# Side-chain replacements in an antibody Fv modelled against a prebacteriocin

The starting design is an antibody Fv set against a largely helical site on a prebacteriocin from Lactobacillaceae.

Target: MINHGAVKQLLDQLSQAYGDPEVKQSAAAQKMIFASAQELEKSQDCDLVATKLCKEMVLSYWFHQNNFPKALIVLHHQIKSRAIKYDAMAITSMMLTSWF

Starting design: VH: EVKLHQSGAELVNPGASVKISCKAPGYSTSFFYMEWVKQRPGHGLEWIGEILPFSGKTNYNEKFKDKATFTADTSSNTAYMQLSSLTSDDSAVYYCAKSVRFYWGQGTTVTVSS VL: DIELTQSPSSMYASLGERVTITCKASQDVGDELNWFQQKPGKSPKTLIYHASKLMDGVPSRFSGSGSGQDYSLIISSLEFEDMGIYYCLQDYTYPFTFGGGTKLELK

Computed backbone of the complex, before any changes:
């Protein structure tokens, strides 16, 4: 059974990040969040969307450390528990851990 | 804080249709469902359904599937609910609400004359 | 459909009293339980969402608790402006459903 409350909660979290002033100035951040919202609407799969988005945010941090929106750090914290299928240890070992 | 503004009260004849609007600021830059709710004295609150404006996706309560039709116009930040084939049972206050935190509109009273 | 049963249907309480209103769901709703206040002639106002999260601008005397099928709205110290009707709503599964309401009146 799909938990529609969880889908809407994740959608609200994506919406708050999307409206952030720093995110609005980053085309990459906007595209990442908008694509996540589209996938969530189609699949209704919160864990998958959170997993993909967390991976994209970590990669984006790697390339854009000086301009990385703080709202994406907040979003990552809010959704990371849903991303348990993709081992956080594996992500950490591949990426610098200064974000966490 | 989100403030939703609904269209004004309607007095309509049986068998007619009415279209209620619900406007929200920041509508085109947000990912949310607009919920529609009916309130009648003695019947409490009933969920009619919802629309996700950025895609147009709708979910209807089966009780209202043949009564209500949702649309949205993102360029005007407005969601709409059309009620068709009106009867006295459709006389109620109708609310829009922005999920997930349920920011409520002020309500629209529809009165179906006998 | 998930049935939400609120208790009590109405009550009288004194200023400063601790008030508890309950909402029992016919099945587990996964903490997707919301509380609204409605005053005469006004639209509902959200107090609590996701079982226990306090809506911005709502006084801290309001709190929500519970899980699974059993949820409560708590007013730690009743104030005059707290009169009205209180509703719960589950937004866990379609169709979303409301409780029957609890009318709260001052003694």
């Amino acid at each position: 059974m799909i938990n529609h409350g969880a889908v809407k909660q994740l959608l609200d979290q994506l919406s708050q990040a999307y409206g952030d002033p720093e995110v609005k100035q980053s085309a990459a951040a906007q595209k990442m969040i908008f694509a996540s919202a589209q996938e969530l609407e189609k699949s209704q799969d919160c864990d998958l969307v959170a997993t993909k988005l967390c991976k994209e945010m970590v990669l984006s941090y790697w390339f854009h450390q000086n301009n990385f929106p703080k709202a994406l750090i907040v979003l990552h914290h809010q959704i990371k528990s849903r991303a348990i299928k993709y081992d956080a240890m594996a992500i950490t070992s591949m990426m610098l851990t200064s974000w966490f | 804080e989100v403030k939703l503004h609904q269209s004004g009260a309607e007095l309509v004849n049986p068998g007619a249709s009415v279209k209620i609007s619900c406007k929200a600021p920041g509508y085109s830059t947000s990912f949310f469902y607009m919920e529609w709710v009916k309130q009648r004295p003695g019947h409490g609150l009933e969920w009619i359904g919802e629309i996700l404006p950025f895609s147009g996706k709708t979910n209807y309560n089966e009780k209202f599937k043949d009564k209500a039709t949702f649309t949205a116009d993102t360029s005007s930040n407005t969601a709409y609910m059309q009620l068709s084939s009106l009867t006295s049972d459709d006389s109620a206050v109708y609310y829009c609400a922005k999920s997930v935190r349920f920011y409520w509109g002020q309500g629209t009273t529809v009165t179906v004359s006998s | 459909d998930i049935e939400l049963t609120q208790s009590p249907s109405s009550m009288y309480a004194s200023l400063g009293e601790r008030v508890t209103i309950t909402c029992k769901a016919s099945q587990d709703v996964g903490d997707e339980l919301n509380w609204f206040q409605q005053k005469p002639g006004k639209s509902p106002k959200t107090l609590i969402y996701h079982a226990s999260k306090l809506m911005d601008g709502v006084p801290s005397r309001f709190s929500g608790s519970g899980s699974g099928q059993d949820y409560s709205l708590i007013i730690s110290s009743l104030e005059f402006e707290d009169m009205g009707i209180y509703y719960c709503l589950q937004d866990y599964t379609y169709p979303f459903t409301f409780g029957g309401g609890t009318k709260l009146e001052l003694k």

Antibody residues carry the prefix H: (heavy) or L: (light) and are numbered sequentially along each chain; target residues have no prefix. Structures and binding effects alike are model predictions, and experiments might disagree.

H:F31 lies among L11, L14, S15, Y18, F34 and A37, with H:F54 nearby. H:E35 and H:E50 form salt bridges with K8, and H:R101 forms one with D12. CDR-L3 runs along the target's N-terminus, making backbone hydrogen bonds to H4 and G5. Each mutant is made from, and compared with, the best design so far, called the incumbent.

## 1. H:K57I

H:K57I ranks worse than the starting design. The CDR-H2 lysine rests against E41, whereas the mutant cannot be placed reliably on the target. A flexible, positive side chain probably suits this acidic neighbor better than a branched hydrocarbon does.

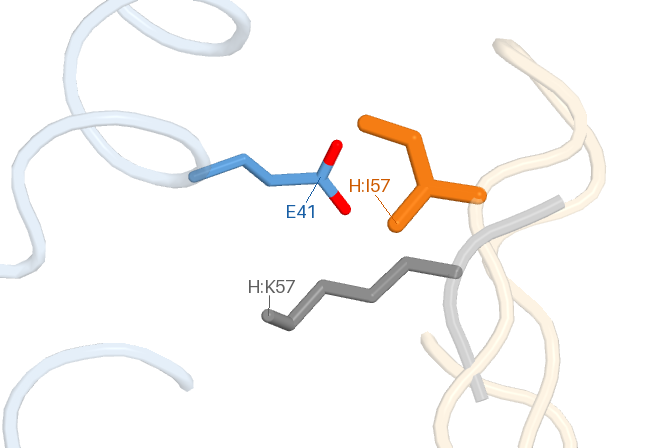
H:K57I beside E41, with the old side chain gray, the new one orange and target residues blue, as in all close-ups. Throughout, dashed lines are the polar contacts of just the one model drawn; the description keeps to bonds found in a majority of the models.

## 2. H:F31H

H:F31H is predicted to destabilize the complex. The CDR-H1 phenylalanine occupies a mostly nonpolar patch between two target helices, and with histidine the binding geometry becomes uncertain. Burying a polar ring there without hydrogen-bond partners would be costly.

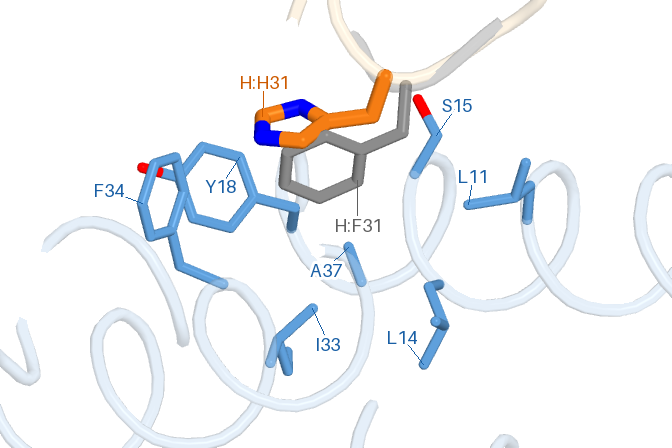
H:F31H among L11, L14, S15, Y18, F34 and A37.

## 3. H:F54N/H:S99Y/L:Y92S

H:F54N/H:S99Y/L:Y92S scores below the incumbent. It removes the rings that cover F34, A37 and Q38 (H:F54) and M1 and N3 (L:Y92), and adds bulk where H:S99 grazes K8. No dependable binding geometry emerges, and any of the replacements could be responsible.

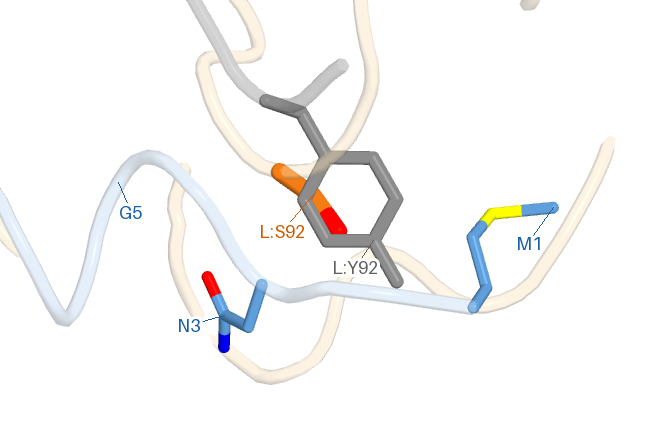
L:Y92S with M1, N3 and G5.

## 4. H:R101F

With H:R101F, predicted affinity falls. The CDR-H3 arginine pairs with D12, a salt bridge that phenylalanine cannot form. The mutant's placement is uncertain, but the result suggests that this carboxylate needs a charged partner.

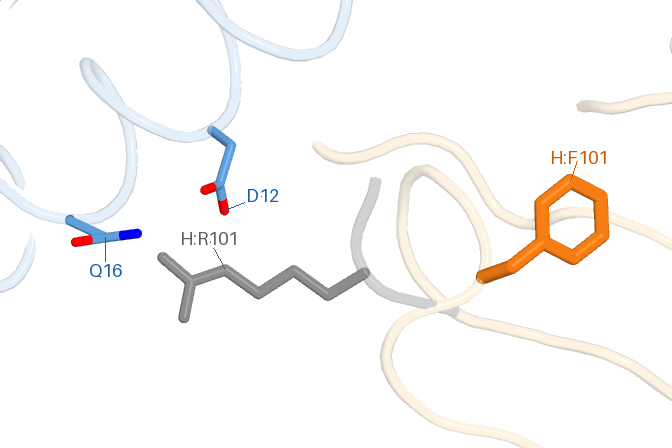
H:R101F, laid onto the earlier design's pose, near D12 and Q16.

## 5. H:E35K/H:F54G/H:R101I

H:E35K/H:F54G/H:R101I is computed to be unfavorable. Lysine reverses a charge that attracted K8, glycine removes the ring against F34, and isoleucine cannot pair with D12. The model finds no convincing complex, so these plausible costs cannot be separated.

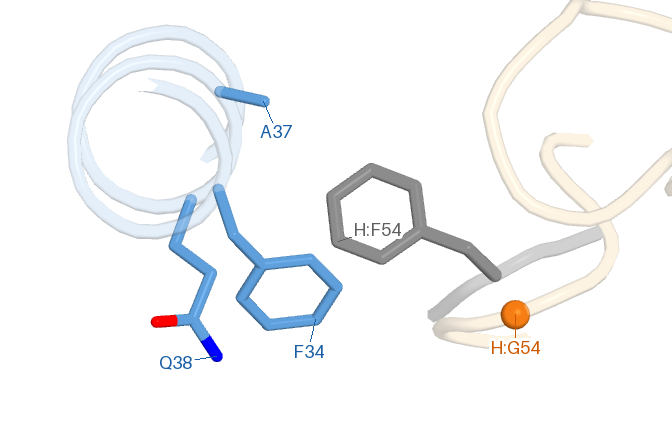
H:F54G, laid onto the earlier design's pose, with F34, A37 and Q38.

## 6. H:F32Y

H:F32Y ranks about level with the incumbent and is not kept. Either ring only brushes L11, so the added hydroxyl has little to act on. Nearby, S15 exchanges its hydrogen bond with the H:F31 backbone for one with H:T29, apparently an even trade.

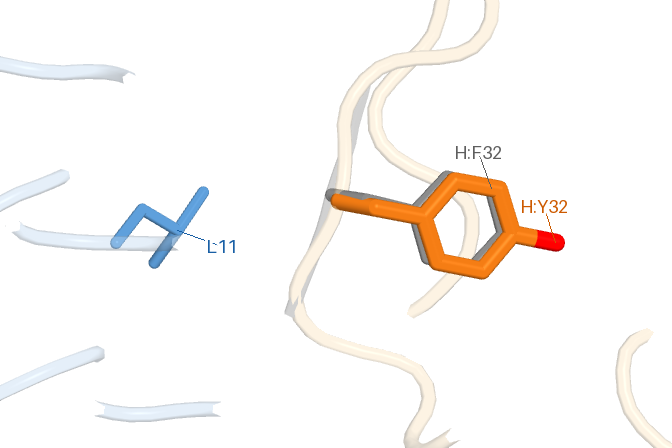
H:F32Y near L11.

## 7. H:Y33R

H:Y33R ranks worse. The CDR-H1 tyrosine lies against K8 and L11, while the arginine mutant has no well-defined position on the target. A positive group is probably ill suited to the space between a lysine and a leucine.

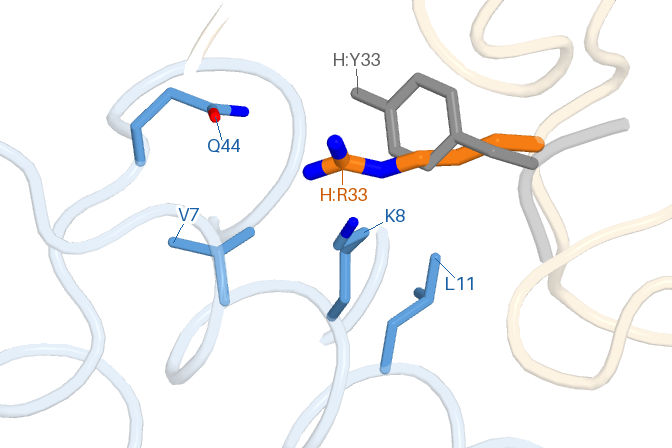
H:Y33R with V7, K8, L11 and Q44.

## 8. H:F31L/H:E35I/L:D91E

H:F31L/H:E35I/L:D91E leaves predicted affinity essentially unchanged, and the incumbent stays. Leucine retains only S15, Y18 and F34 from the ring's contacts, H:I35 gives up the K8 salt bridge, and H:V100 parts from D12. L:E91 preserves the hydrogen bond to G5, which uses only backbone atoms. The contacts do not explain why the losses are tolerated.

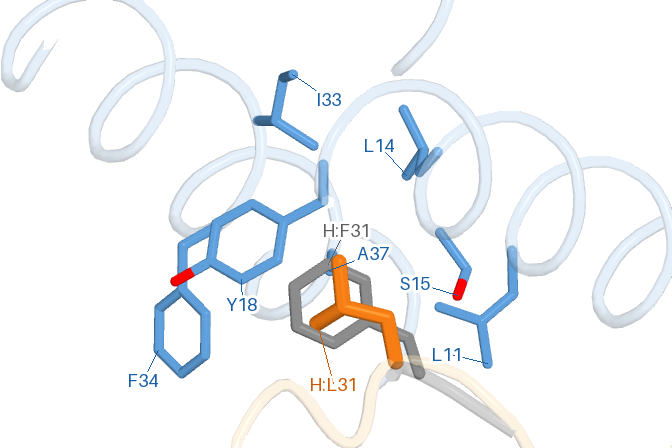
H:F31L with L11, L14, S15, Y18, F34 and A37.

## 9. L:Y94V

L:Y94V is predicted to stabilize the complex and becomes the incumbent. Tyrosine and valine both touch H4 from CDR-L3, so no new contact accounts for the gain. A compact side chain may simply fit more easily beside the histidine.

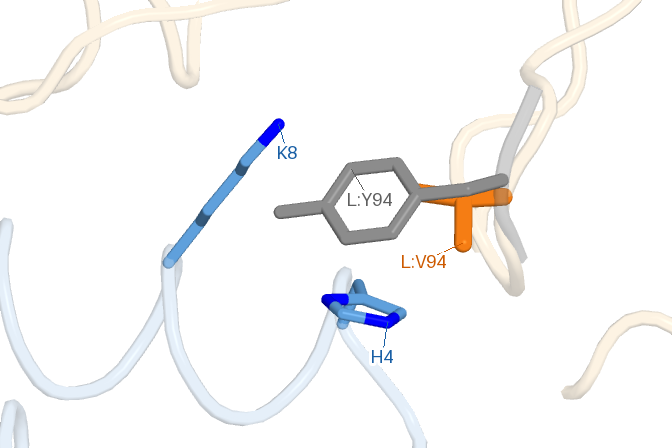
L:Y94V with H4 and K8.

## 10. H:F31L

H:F31L, now made singly, scores below the incumbent. The ring's broad contact from L11 to A37 gives way to a complex that cannot be modelled with assurance. Since mutant 8 tolerates the same leucine, its effect seems to depend on the rest of the design.

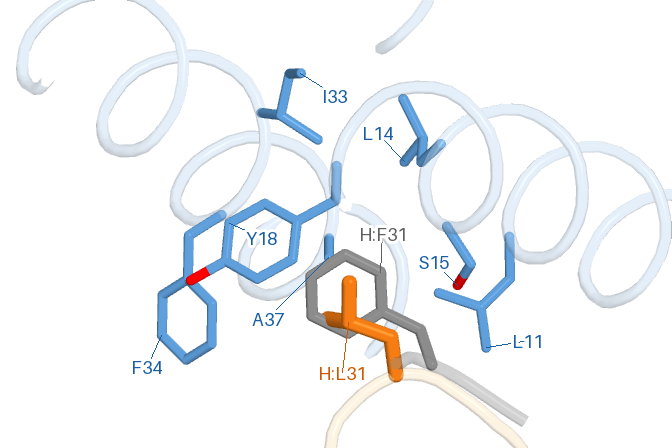
H:F31L facing L11, L14, S15, Y18, F34 and A37.

## 11. L:F96E

With L:F96E, predicted affinity rises sharply, and the mutant takes over as incumbent. The CDR-L3 phenylalanine merely rests against H4 and K8, whereas glutamate joins H:E35 and H:E50 in forming a salt bridge to K8. In addition, H:E50 gains a hydrogen bond to H4, H:Y33 meets H4, and L:Y92 contacts M1. An enclosed lysine needs polar partners to replace water, which probably explains the carboxylate's advantage.

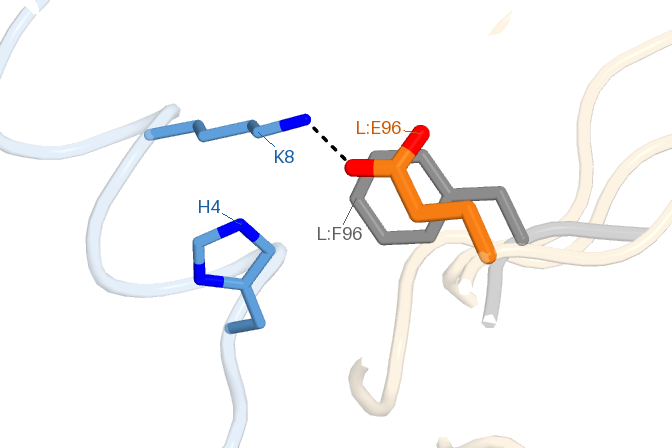
L:F96E with H4 and K8.

## 12. H:F31L/H:Y33F/H:P53M

H:F31L/H:Y33F/H:P53M ranks better, and all three replacements are carried forward. Leucine now reaches the whole patch that H:F31 covered, though without the backbone hydrogen bond to S15. H:F33 keeps the tyrosine's contacts with H4, K8 and L11, and H:53 makes no lasting contact before or after.

Around them, H:T29 hydrogen-bonds to S15 and touches Y18, H:S55 trades packing against E41 for a hydrogen bond, and H:S99 leaves K8. The loops may have settled differently, but no single replacement can be credited.

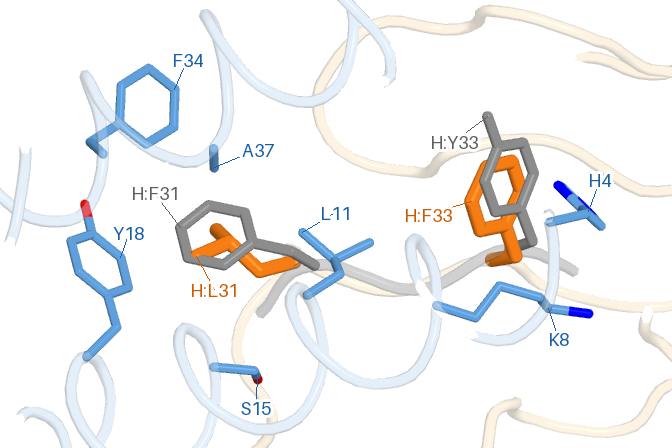
H:F31L/H:Y33F with H4, K8, L11, S15, Y18, F34 and A37.

## 13. H:F54L

H:F54L is computed to be strongly unfavorable. In CDR-H2, leucine still meets F34 and A37 but misses Q38; H:L31 also loses F34, and H:F33 loses H4. The shorter side chain seems unable to span this surface, loosening the packing elsewhere.

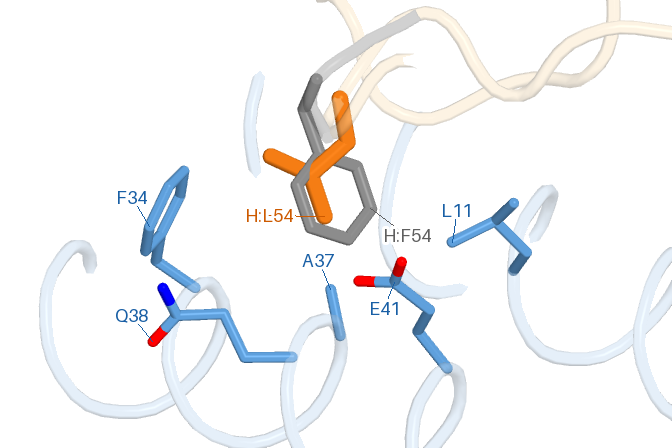
H:F54L with L11, F34, A37, Q38 and E41.

## 14. H:K57H/L:T93L/L:V94Y

H:K57H/L:T93L/L:V94Y is predicted to destabilize the complex. Histidine only skims E41, while L:L93 reaches M1 where threonine grazed H4. The restored tyrosine touches H4 as valine does, but H4 loses its contact with H:F33 and its hydrogen bond to H:E50. Crowding by the tyrosine would agree with mutant 9, although the other replacements may contribute.

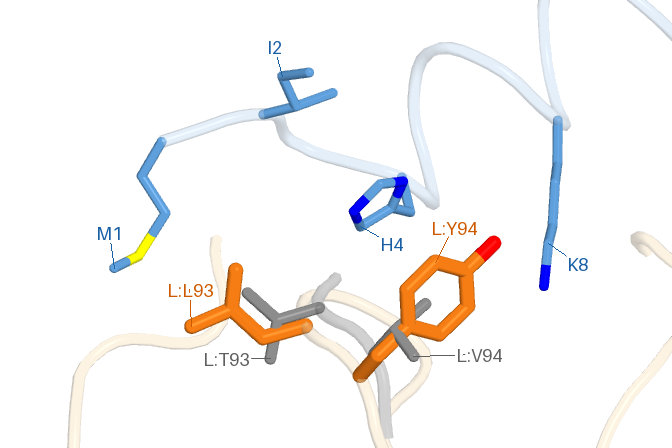
L:T93L/L:V94Y with M1, I2, H4 and K8.

## 15. H:F54M/H:V100S/L:H50F

H:F54M/H:V100S/L:H50F scores on a par with the incumbent and is not adopted. Methionine keeps F34, A37 and Q38, suggesting that reach matters more than aromaticity at H:54. H:S100 hydrogen-bonds to D12 where valine packed, while L:F50 touches Q9 without the histidine's hydrogen bond. H:S99 regains K8, and L:E32 adds contact with N3 and a hydrogen bond to the G5 backbone. Gains and losses may cancel.

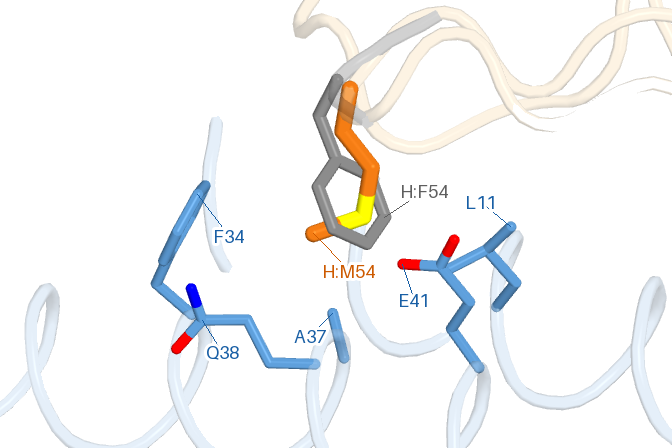
H:F54M with L11, F34, A37, Q38 and E41.

## 16. H:T29S/H:V100D/L:E32N

Predicted affinity falls for H:T29S/H:V100D/L:E32N. Serine keeps the hydrogen bond to S15 but, lacking threonine's methyl group, loses Y18. H:D100 adds contact with Q9 yet brings a negative charge close to D12. L:N32 stays against G5 and gains a hydrogen bond to N3. Repulsion from D12 is a likely cost, though it is not tested alone.

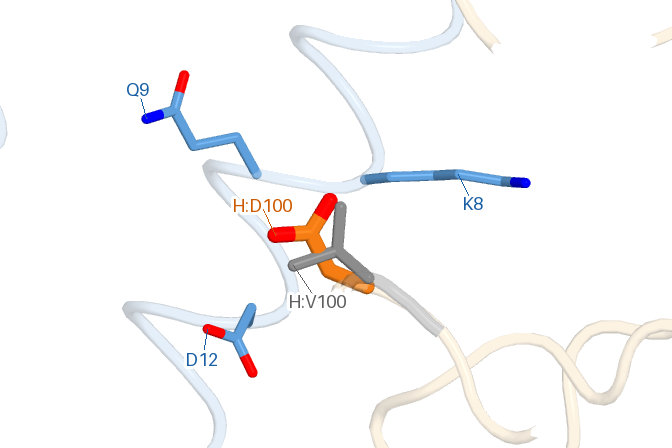
H:V100D with K8, Q9 and D12.

## 17. H:V100N/H:R101P/L:E32N

H:V100N/H:R101P/L:E32N ranks far worse. H:N100 keeps K8 but loses D12, proline removes the arginine's salt bridge, and H:L31 slips from L14. New interactions of L:N32 with N3, H:S99 with K8 and H:K98 with D12 do not compensate. Losing the arginine is a plausible cause, as in mutant 4, and proline may also distort CDR-H3.

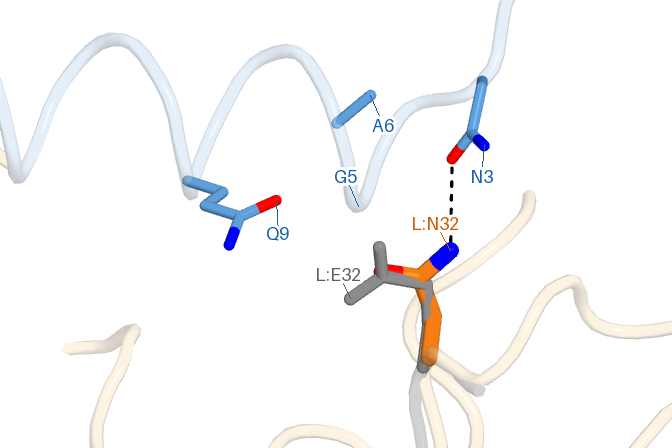
L:E32N with N3, G5, A6 and Q9.

## 18. H:L31I

H:L31I is computed to be roughly neutral, so leucine stays. Isoleucine misses L14 but retains L11, S15, Y18, F34 and A37. In this setting the patch appears to accept either aliphatic shape.

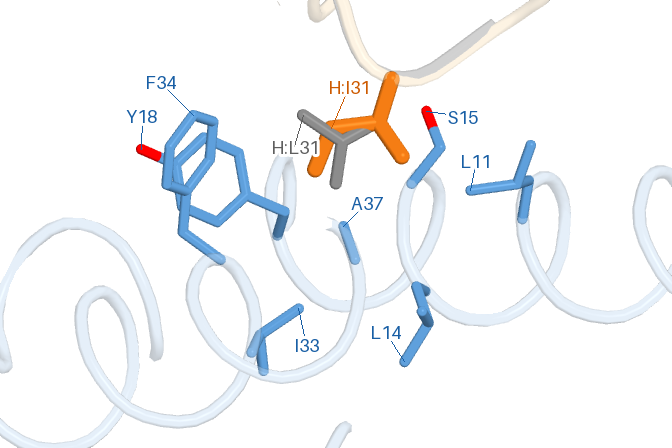
H:L31I among L11, L14, S15, Y18, F34 and A37.

## What this target wants from a binder

The best design is mutant 12, which carries H:F31L/H:Y33F/H:P53M/L:Y94V/L:F96E. It ranks far better than the start, and its interface is predicted with confidence.

Final design: VH: EVKLHQSGAELVNPGASVKISCKAPGYSTSLFFMEWVKQRPGHGLEWIGEILMFSGKTNYNEKFKDKATFTADTSSNTAYMQLSSLTSDDSAVYYCAKSVRFYWGQGTTVTVSS VL: DIELTQSPSSMYASLGERVTITCKASQDVGDELNWFQQKPGKSPKTLIYHASKLMDGVPSRFSGSGSGQDYSLIISSLEFEDMGIYYCLQDYTVPETFGGGTKLELK

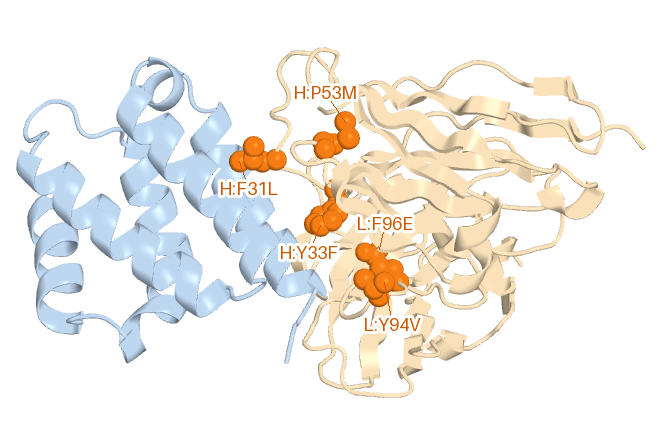
The final complex, with the target pale blue, the binder pale orange and side chains that differ from the start as orange spheres.

The predictions favor matching the charges on the target's first helix. K8 is best served by carboxylates at H:35, H:50 and especially L:96, although losing the one at H:35 is tolerated in one combination. D12 calls for arginine at H:101 and an uncharged neighbor such as valine at H:100. On the other helix, lysine at H:57 is preferred beside E41.

The nonpolar surface favors a hydrophobic residue at H:31, with leucine or isoleucine suitable in the final setting, and an aromatic ring at H:33. H:54 should reach across F34, A37 and Q38, as phenylalanine does. At the N-terminus, the favored arrangement has a compact valine at L:94 beside H4 and retains the backbone hydrogen bonds from L:91 and L:92.

The predictions argue against histidine at H:31, arginine at H:33, shortening H:54 and removing the charge at H:57 or H:101. More tentatively, they disfavor an acid next to D12.